# Reading a minibinder's interface with a predicted thioesterase

The target is a predicted thioesterase: MRHDVTETDTAIALGSGDVPVLATPRLIAWLEAATVRAAAPLLAPGQTTVGTAIRVAHVRATPVGGWVSVTAQAPEGAEGRRLTFRVQAVDGHGREIASGEVDRVVVDRDRFLTSAAD

The starting binder is: SIHRGRFRFPPGTSLNRILAKMDKVQIRSGPDERLEIALSIEDGSTILEFETESAALAAKLNRLFEEELNQ

Computed backbone of the complex, before any changes:
């Protein structure tokens, strides 16, 4: 999935001379969203997933006007109800800007909503 | 030098809520700065860990999450 980097995707720059760049939490949100899409073919009717862990290194800045391509690779097999996705983001020049893992747990949508208390 | 932090949030604090807090202050990673983030669940509590070589970024992250935990 391609994401153009706009000014709303940047950290607030408080220092003079800094170049506006993609914020780490925004990039993690894009990577996490990719795992939701990658999980969908693995689910039976009435199932969904919830995120339970994120392990991401953000290693290269991407300025406003650039773009990133995010990918999530679904696991070949589940470990019980747990799915671990390998995630990566690359910039418009093919350079890696982030990589890591996202864990999701498969849950029954109705049961999860019924028991959704603190 | 390497700066690290580890924070345990009360049970019921979701991963997405913590990410939204970070996005709300728009924490910036500099052009050459590496930021590692790990979020996980331990004993029903969300744990956030970070690692960076940027003292300025570490100070912002520590302040953000210390304030959140004192509410």
């Amino acid at each position: 999935m391609r994401h153009d980097v706009t000014e709303t995707d940047t950290a607030i720059a408080l220092g003079s001379g800094d170049v506006p760049v993609l914020a780490t939490p925004r990039l993690i949100a894009w990577l996490e969203a990719a795992t939701v899409r990658a999980a969908a073919p693995l689910l039976a009717p009435g199932q969904t997933t919830v995120g339970t862990a994120i392990r991401v290194a953000h290693v290269r800045a991407t300025p406003v006007g650039g773009w990133v391509s995010v990918t999530a690779q679904a696991p070949e097999g589940a470990e019980g109800r747990r799915l671990t996705f390998r995630v990566q983001a690359v910039d418009g020049h093919g350079r890696e800007i982030a990589s890591g893992e996202v864990d999701r747990v498969v849950v029954d949508r109705d049961r999860f909503l019924t028991s959704a208390a603190d | 030098s390497i700066h690290r932090g580890r924070f345990r949030f009360p049970p019921g604090t979701s991963l997405n809520r913590i990410l939204a807090k970070m996005d709300k202050v728009q924490i910036r990673s500099g052009p050459d700065e590496r930021l590692e983030i790990a979020l996980s669940i331990e004993d029903g509590s969300t744990i956030l860990e970070f690692e960076t070589e940027s003292a300025a970024l570490a100070a912002k992250l520590n302040r953000l999450f210390e304030e959140e935990l004192n509410q």

All structures and binding effects here are model predictions, so experiments might show something different.

## 1. R28W and I37W

Binder loop residue R28 rests against target D18 and forms a salt bridge with it. In the binder's second strand, I37 touches target I28 and shares a backbone hydrogen bond with target V56. Is predicted binding tighter or looser when both become tryptophan?

Far looser, so the starting design remains the parent sequence, the one we build on. The mutant has no reliable placement on the target. A lost salt bridge or crowding at the strand could be responsible, but this pair cannot separate them.

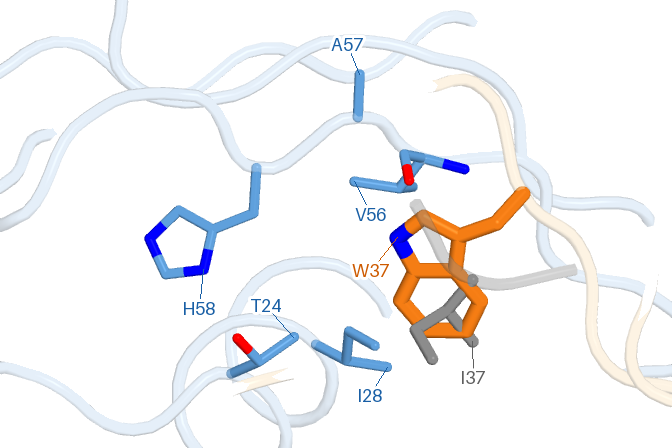
I37W near target T24, I28, V56 and H58, with the old side chain gray, the new one orange and target residues blue. Only one of the repeated predictions is pictured each time, with dashes for its possible hydrogen bonds; the text counts only contacts that most of the models share.

## 2. S29P

Binder loop residue S29 only grazes target V21 and H58. Can you tell me whether a proline here should bind more tightly or more loosely?

More tightly, by prediction, and S29P joins the parent sequence. P29 settles against target H58. Binder I27 gains a backbone hydrogen bond with target T24, and binder L15 and D23 reach target I54 and P25 respectively, although binder R28 stops packing against target D18. Proline restricts the backbone, so it may hold the loop in a shape that suits this surface.

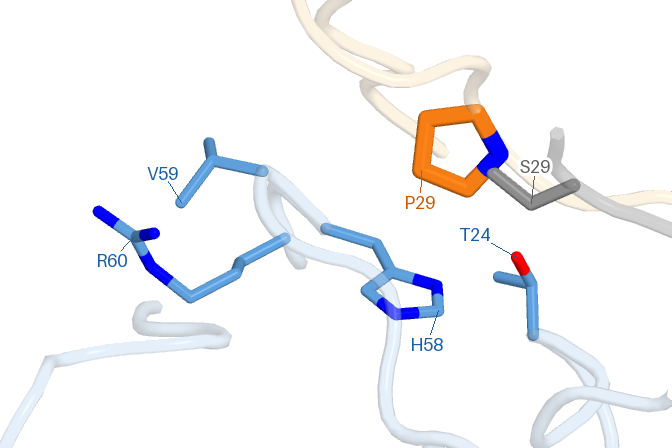
S29P beside target T24, H58, V59 and R60.

## 3. L19M and P29K

In the binder's first helix, L19 lies against target P25 and I28, while binder P29 meets target H58. Do methionine at 19 and lysine at 29 bring about stronger binding?

No, modelled binding weakens greatly. M19 keeps leucine's partners and K29 touches target H58 and V59, but binder D23 slips off target P25. Both replacements are more flexible than the originals and may cost more to hold in place, though we cannot say which matters more.

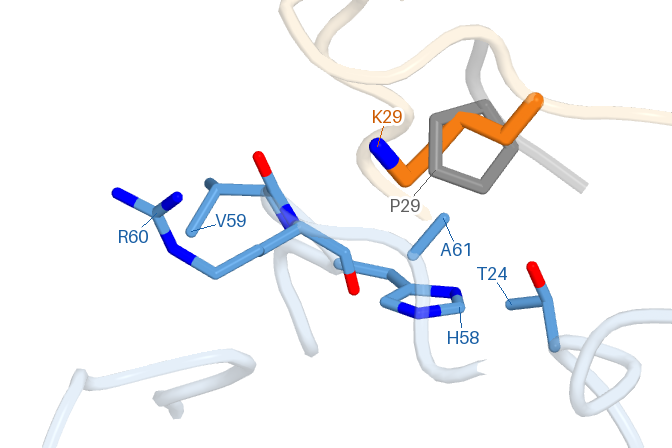
P29K with target H58, V59, R60 and A61.

## 4. Q26I and L39K

Binder loop residue Q26 contacts target A11, I12 and A13 and hydrogen-bonds to the backbone of I12. Binder strand residue L39 meets target I54 through both packing and a backbone hydrogen bond. Do Q26I and L39K reduce the binder's hold?

Yes, the predicted hold is much reduced. I26 still touches target A11 and A13, but its side chain cannot hydrogen-bond. K39 keeps the backbone bond without the packing. Binder L15 and L19 also lose target I54 and I28 respectively, while binder R34 and A38 pick up target A57 and R55. Plausibly, both mutations put the wrong polarity against their partners.

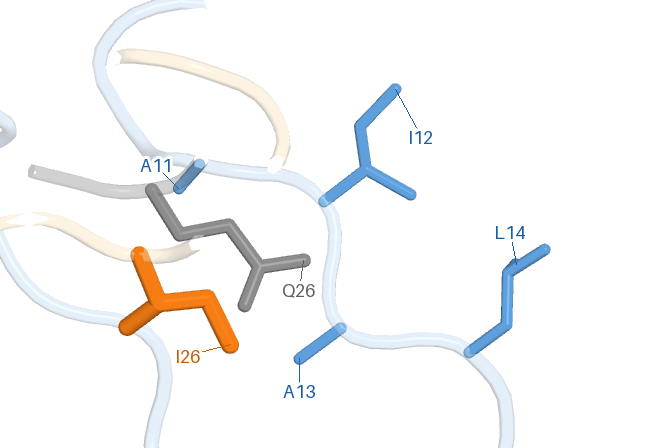
Q26I alongside target A11, I12, A13 and L14.

## 5. L19F and L39M

Binder L19 sits on target P25 and I28, and binder L39 on target I54. True or false: phenylalanine and methionine, both still hydrophobic, would boost affinity?

False; computed affinity goes down. F19 retains target P25 but loses I28, while M39 preserves its packing and backbone bond. Binder A38 gains target R55, and binder L15 leaves target I54. This patch seems to care about shape as well as hydrophobicity.

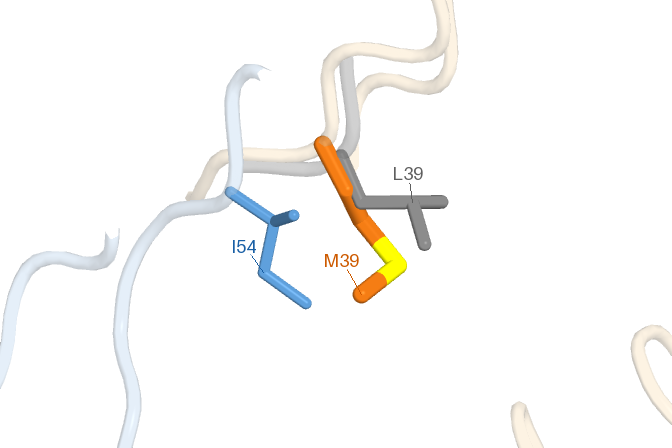
L39M next to target I54.

## 6. I37W

We return to binder I37, with its side chain against target I28 and its backbone paired with target V56. Does the binder bind better with tryptophan here and no other mutation?

No, it is predicted to bind far worse. No dependable bound arrangement emerges, so I37W does serious damage even without R28W. The large indole ring probably cannot fit while the binder and target strands stay paired.

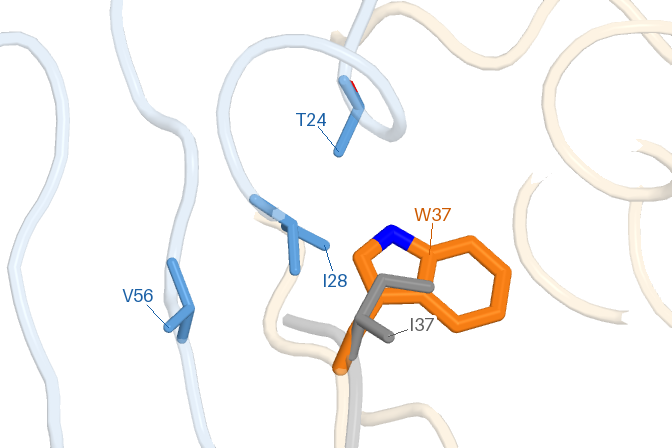
I37W among target T24, I28 and V56.

## 7. D23Y and R28Y

Binder helix residue D23 touches target P25 and forms a salt bridge with target R26. In the parent sequence, binder R28 leans on target V21. Tighter or looser with tyrosine at both positions?

Much looser in the prediction, which cannot place this mutant with confidence. Tyrosine lacks the negative charge that complements target R26, and either ring might crowd the interface. The blame cannot be assigned to one mutation.

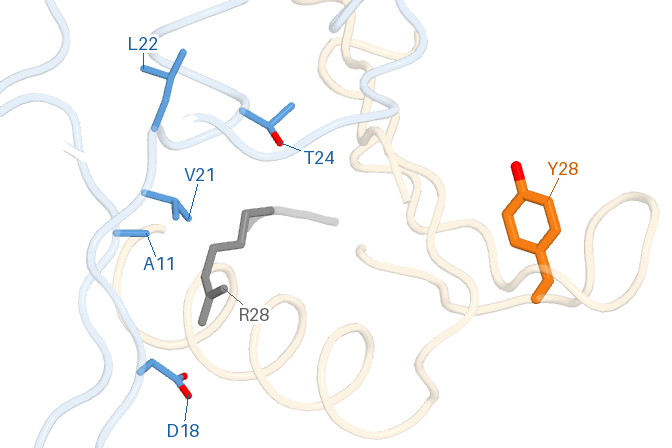
R28Y, with the mutant laid onto the earlier design's pose, near target A11, D18, V21, L22 and T24.

## 8. I27E and E33W

Binder I27 hydrogen-bonds through its backbone to target T24, while binder E33, further along the loop, merely brushes target H58 and V59. Would you expect I27E with E33W to bind more tightly or more loosely?

More loosely, the model says. E27 makes no lasting contact, and W33 only skims target T24, H58 and V59. Binder P29 moves from target H58 to V21. The loop appears to rearrange, which shows how changing side chains can cost backbone bonds.

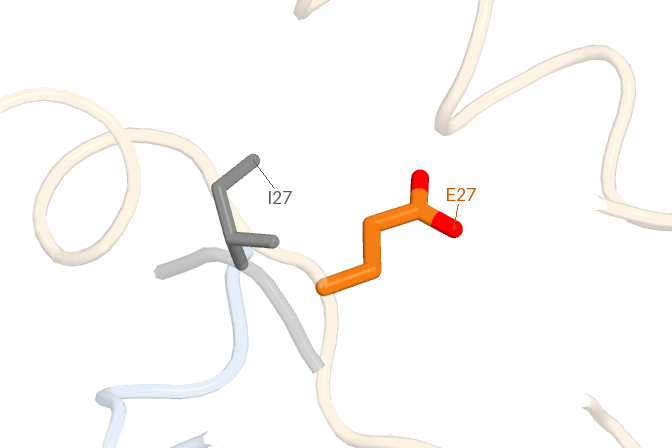
I27E, with the old binder laid onto the new pose and no target residue close enough to draw.

## 9. I37R

Binder I37 offers a compact hydrocarbon to target I28, beside its backbone bond to target V56. Does a long, charged arginine bring about stronger binding?

No, predicted binding weakens sharply, and no convincing pose is found. A likely reason is that arginine brings both excess length and a poorly compensated charge into a nonpolar spot.

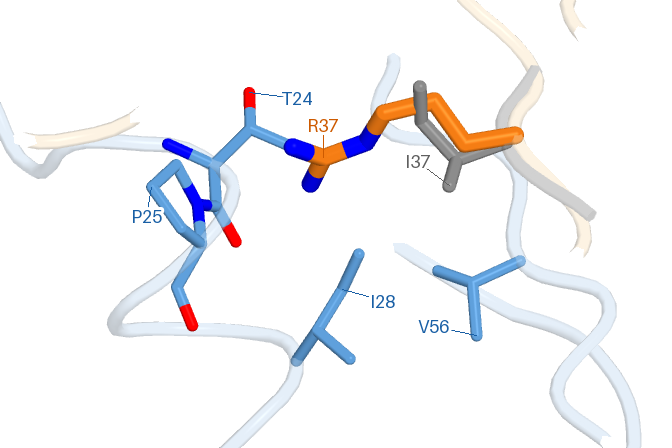
I37R, with the mutant laid onto the earlier design's pose, near target T24, P25, I28 and V56.

## 10. I37V and I41A

Now two binder strand residues shrink: I37, which meets target I28 and V56, and I41, whose backbone bonds to that of target T52. May I ask whether valine and alanine loosen the hold?

Yes, the modelled hold is greatly reduced, and the binder's position becomes uncertain. Smaller side chains may leave the strand poorly supported, and alanine favors strands less than isoleucine does. Because I41A comes along, we cannot conclude that valine alone fails at 37.

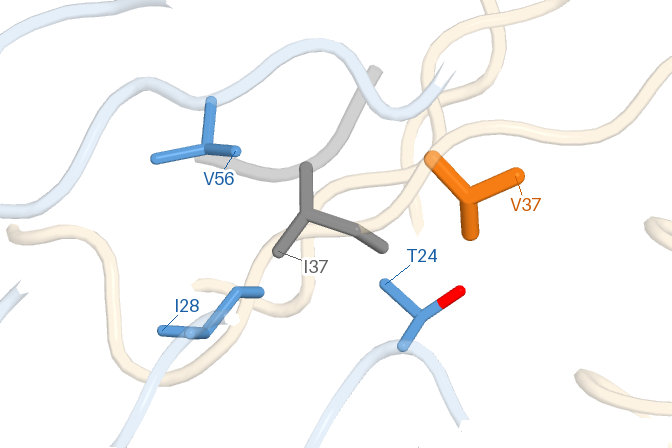
I37V, with the mutant laid onto the earlier design's pose, beside target T24, I28 and V56.

## 11. N16K and R28A

Binder helix residue N16 hardly reaches target E32, and binder R28 lies against target V21. True or false: lysine at 16 and alanine at 28 would raise affinity?

True, predicted affinity rises greatly, and both mutations enter the parent sequence. K16 has no persistent target contact, so we cannot claim a salt bridge. A28 lightly touches target A11, A13 and V21 through T24, and binder P31 gains packing against target G15. A small residue at 28 may let the loop sit closer, although neither mutation is tested alone.

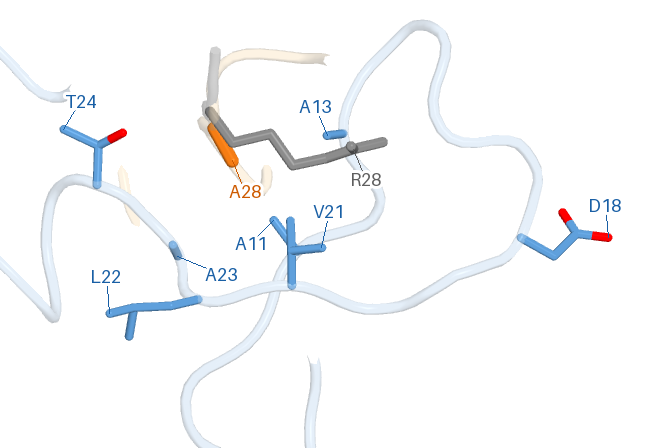
R28A amid target A11, A13, D18 and V21 through T24.

## 12. I27W and A28E

Binder I27 is hydrogen-bonded to target T24, and binder A28 skims target A11, A13 and V21 through T24. Does the binder do better with tryptophan and glutamate in their places?

No, computed binding is far worse, and the pose shifts. W27 lands on target H58, E28 grazes target D18 and V19, and binder P29 trades target H58 for A61. Binder D23 loses its salt bridge to target R26, and binder L15 loses target A53. Added bulk, perhaps with repulsion from target D18, may displace the loop.

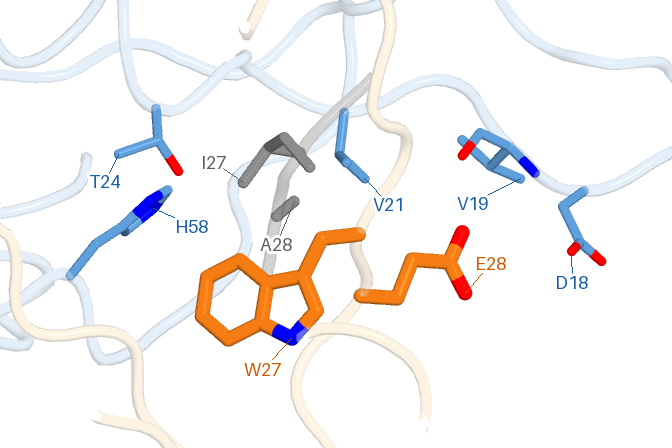
I27W and A28E, with the old binder laid onto the new pose, near target D18, V19, V21, T24 and H58.

## 13. L19S and S54F

Binder L19 rests on target I28, whereas binder S54 lies in a loop with no regular target partner. Tighter or looser after L19S and S54F?

Far looser, as modelled. S19 scarcely reaches target I54, and F54 finds no stable contact. Binder L15 exchanges target I54 for G51, and binder D23 loses target P25. Serine is probably too small and polar to replace leucine's packing, but S54F may contribute too.

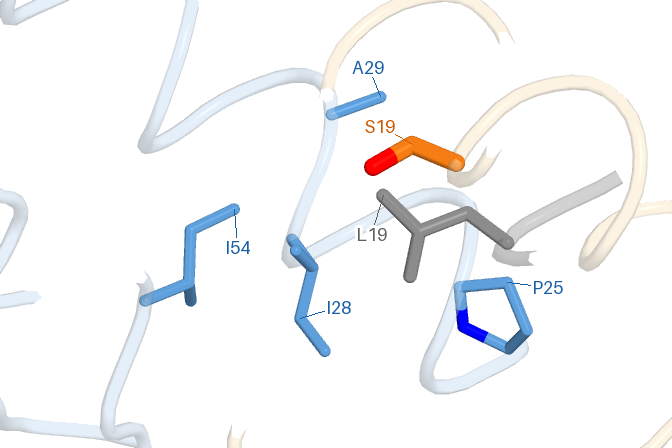
L19S facing target P25, I28, A29 and I54.

## 14. P29Y and S40R

Binder P29 sits against target H58, and binder strand residue S40 just brushes target T52 and A53. Can anyone say whether P29Y with S40R binds more tightly or more loosely than the parent sequence?

Much more loosely, by prediction. Yet Y29 both packs against and hydrogen-bonds to target H58, and R40 contacts target A53. Binder I41 swaps packing for a backbone bond at target T52, and binder P31 loses target G15. The new contacts may fail to repay the loss of proline's rigidity, though S40R could share the blame.

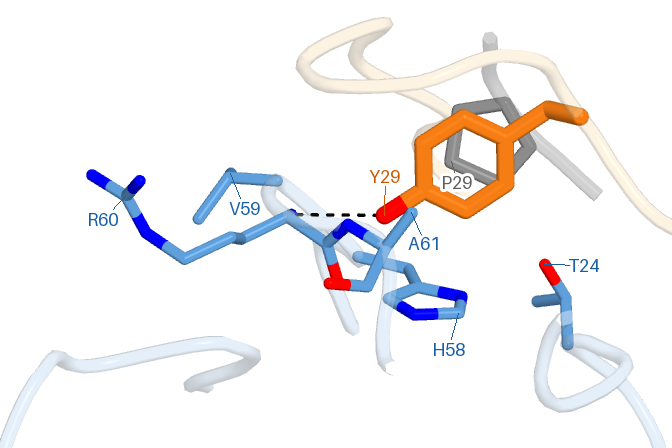
P29Y near target T24, H58, V59, R60 and A61.

## 15. S54M

Binder S54 has no consistent contact with the target. Does methionine at this loop position strengthen binding?

No, predicted binding weakens greatly. M54 also stays out of steady contact, and binder I41 loses its packing against target T52. These contacts do not explain so large an effect.

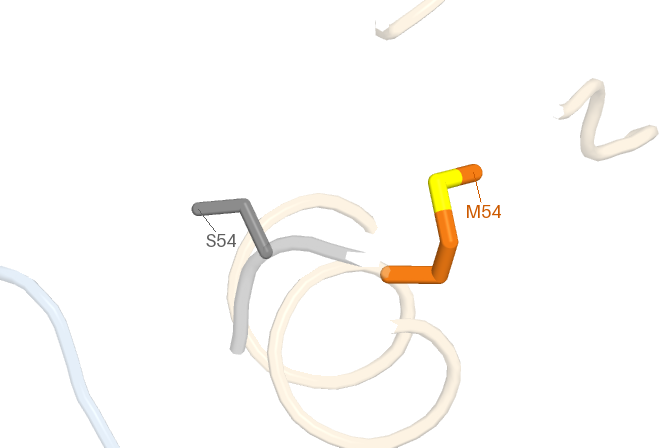
S54M, with the old binder laid onto the new pose and no target residue near enough to show.

## 16. S54N

Take binder S54 again, still without a regular target partner, and make it asparagine. Does this reduce the hold?

No, the expected hold is about the same, and the parent sequence keeps serine. N54 makes only glancing contact with target L14. Set beside the methionine and phenylalanine mutants, this suggests that the loop prefers a small polar residue, perhaps for the binder's own structure.

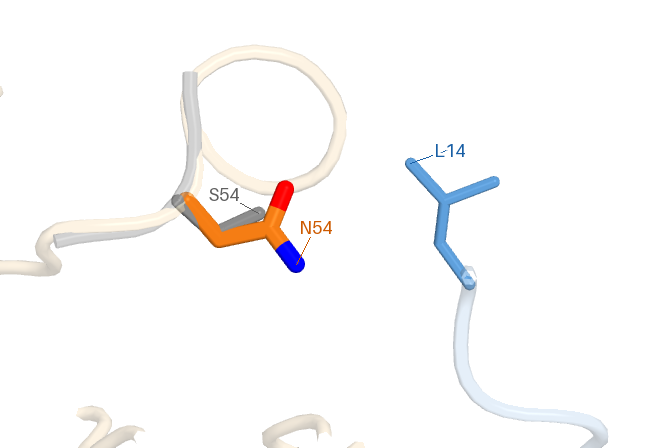
S54N near target L14.

## 17. L15M and V25G

In the binder's first helix, L15 contacts target T52, A53 and I54, while binder V25 has no lasting target contact. True or false: L15M with V25G would boost affinity?

True, computed affinity goes up, and both mutations are carried forward. M15 keeps target T52 and I54 but loses A53. Binder Q26 gains a hydrogen bond to the backbone of target I12, while binder I41 stops packing against target T52. Glycine may let the helix end adjust and position Q26, or methionine may fit the target strand better; the pair leaves this open.

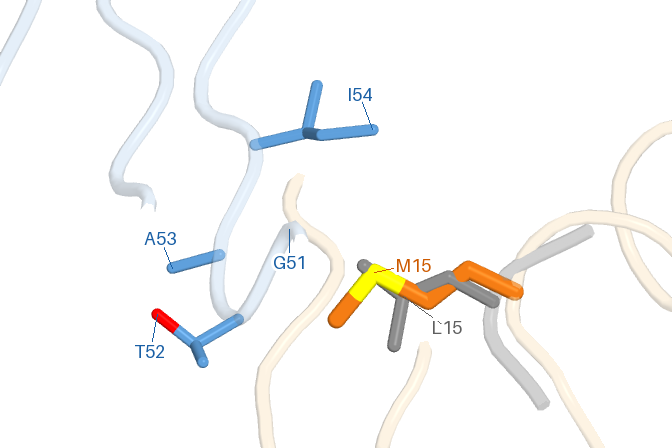
L15M against target G51, T52, A53 and I54.

## 18. I41N

Binder strand residue I41 now only grazes target T52. Does the binder bind better with asparagine here?

No, predicted binding is about the same, so isoleucine stays. N41 hydrogen-bonds to the backbone of target T52, but that bond may simply replace one to water, for little net gain.

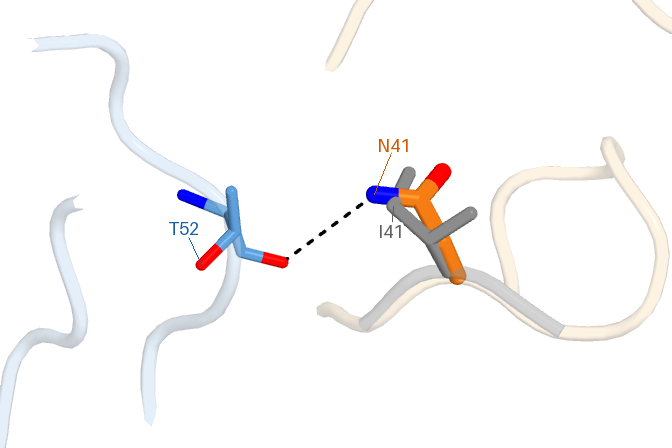
I41N beside target T52.

## What the target wants

The best design carries L15M, N16K, V25G, R28A and S29P. It has a confidently modelled interface and is predicted to bind far better than the start.

Its sequence is: SIHRGRFRFPPGTSMKRILAKMDKGQIAPGPDERLEIALSIEDGSTILEFETESAALAAKLNRLFEEELNQ

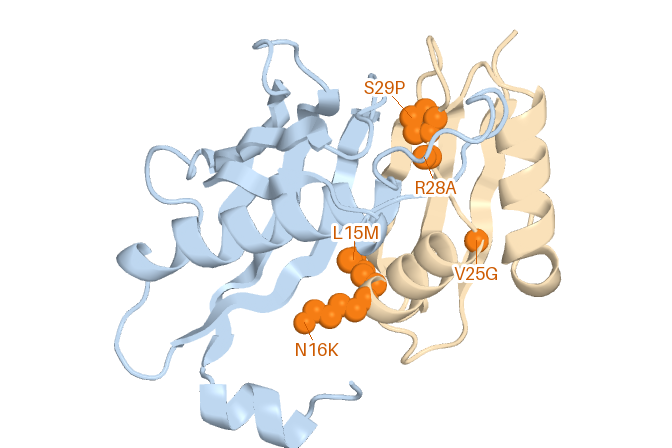
The whole final complex, with the target pale blue, the binder pale orange and side chains that differ from the start as orange spheres.

The predictions favor a binder strand whose L35, I37 and L39 pair backbone to backbone with target H58, V56 and I54, and whose branched hydrocarbons cover target T24, I28 and I54. Beside it, binder R34 and E36 rest on target V59 and A57. From the helix, they favor nonaromatic hydrophobic residues: binder M15 against target T52 and I54, binder L19 against target P25 and I28, and binder M22 against target P25. An acid at binder position 23 complements target R26.

In the binder's loop, the favored pattern is Q26 bonding to the backbone of target I12, I27 pairing with target T24, and proline at 29 against target H58. Small residues at binder positions 25 and 28 accompany the better designs, though only the proline's benefit is shown in isolation.

The predictions argue against tryptophan or arginine at binder position 37 and methionine at 54. Less directly, through paired mutations, they discourage bulk or negative charge at binder positions 27 and 28, and replacing binder L19, D23, Q26, P29 or L39. An added hydrogen bond does not by itself bring better predicted binding; preserving the paired strand and the shape of the loop appears to matter more.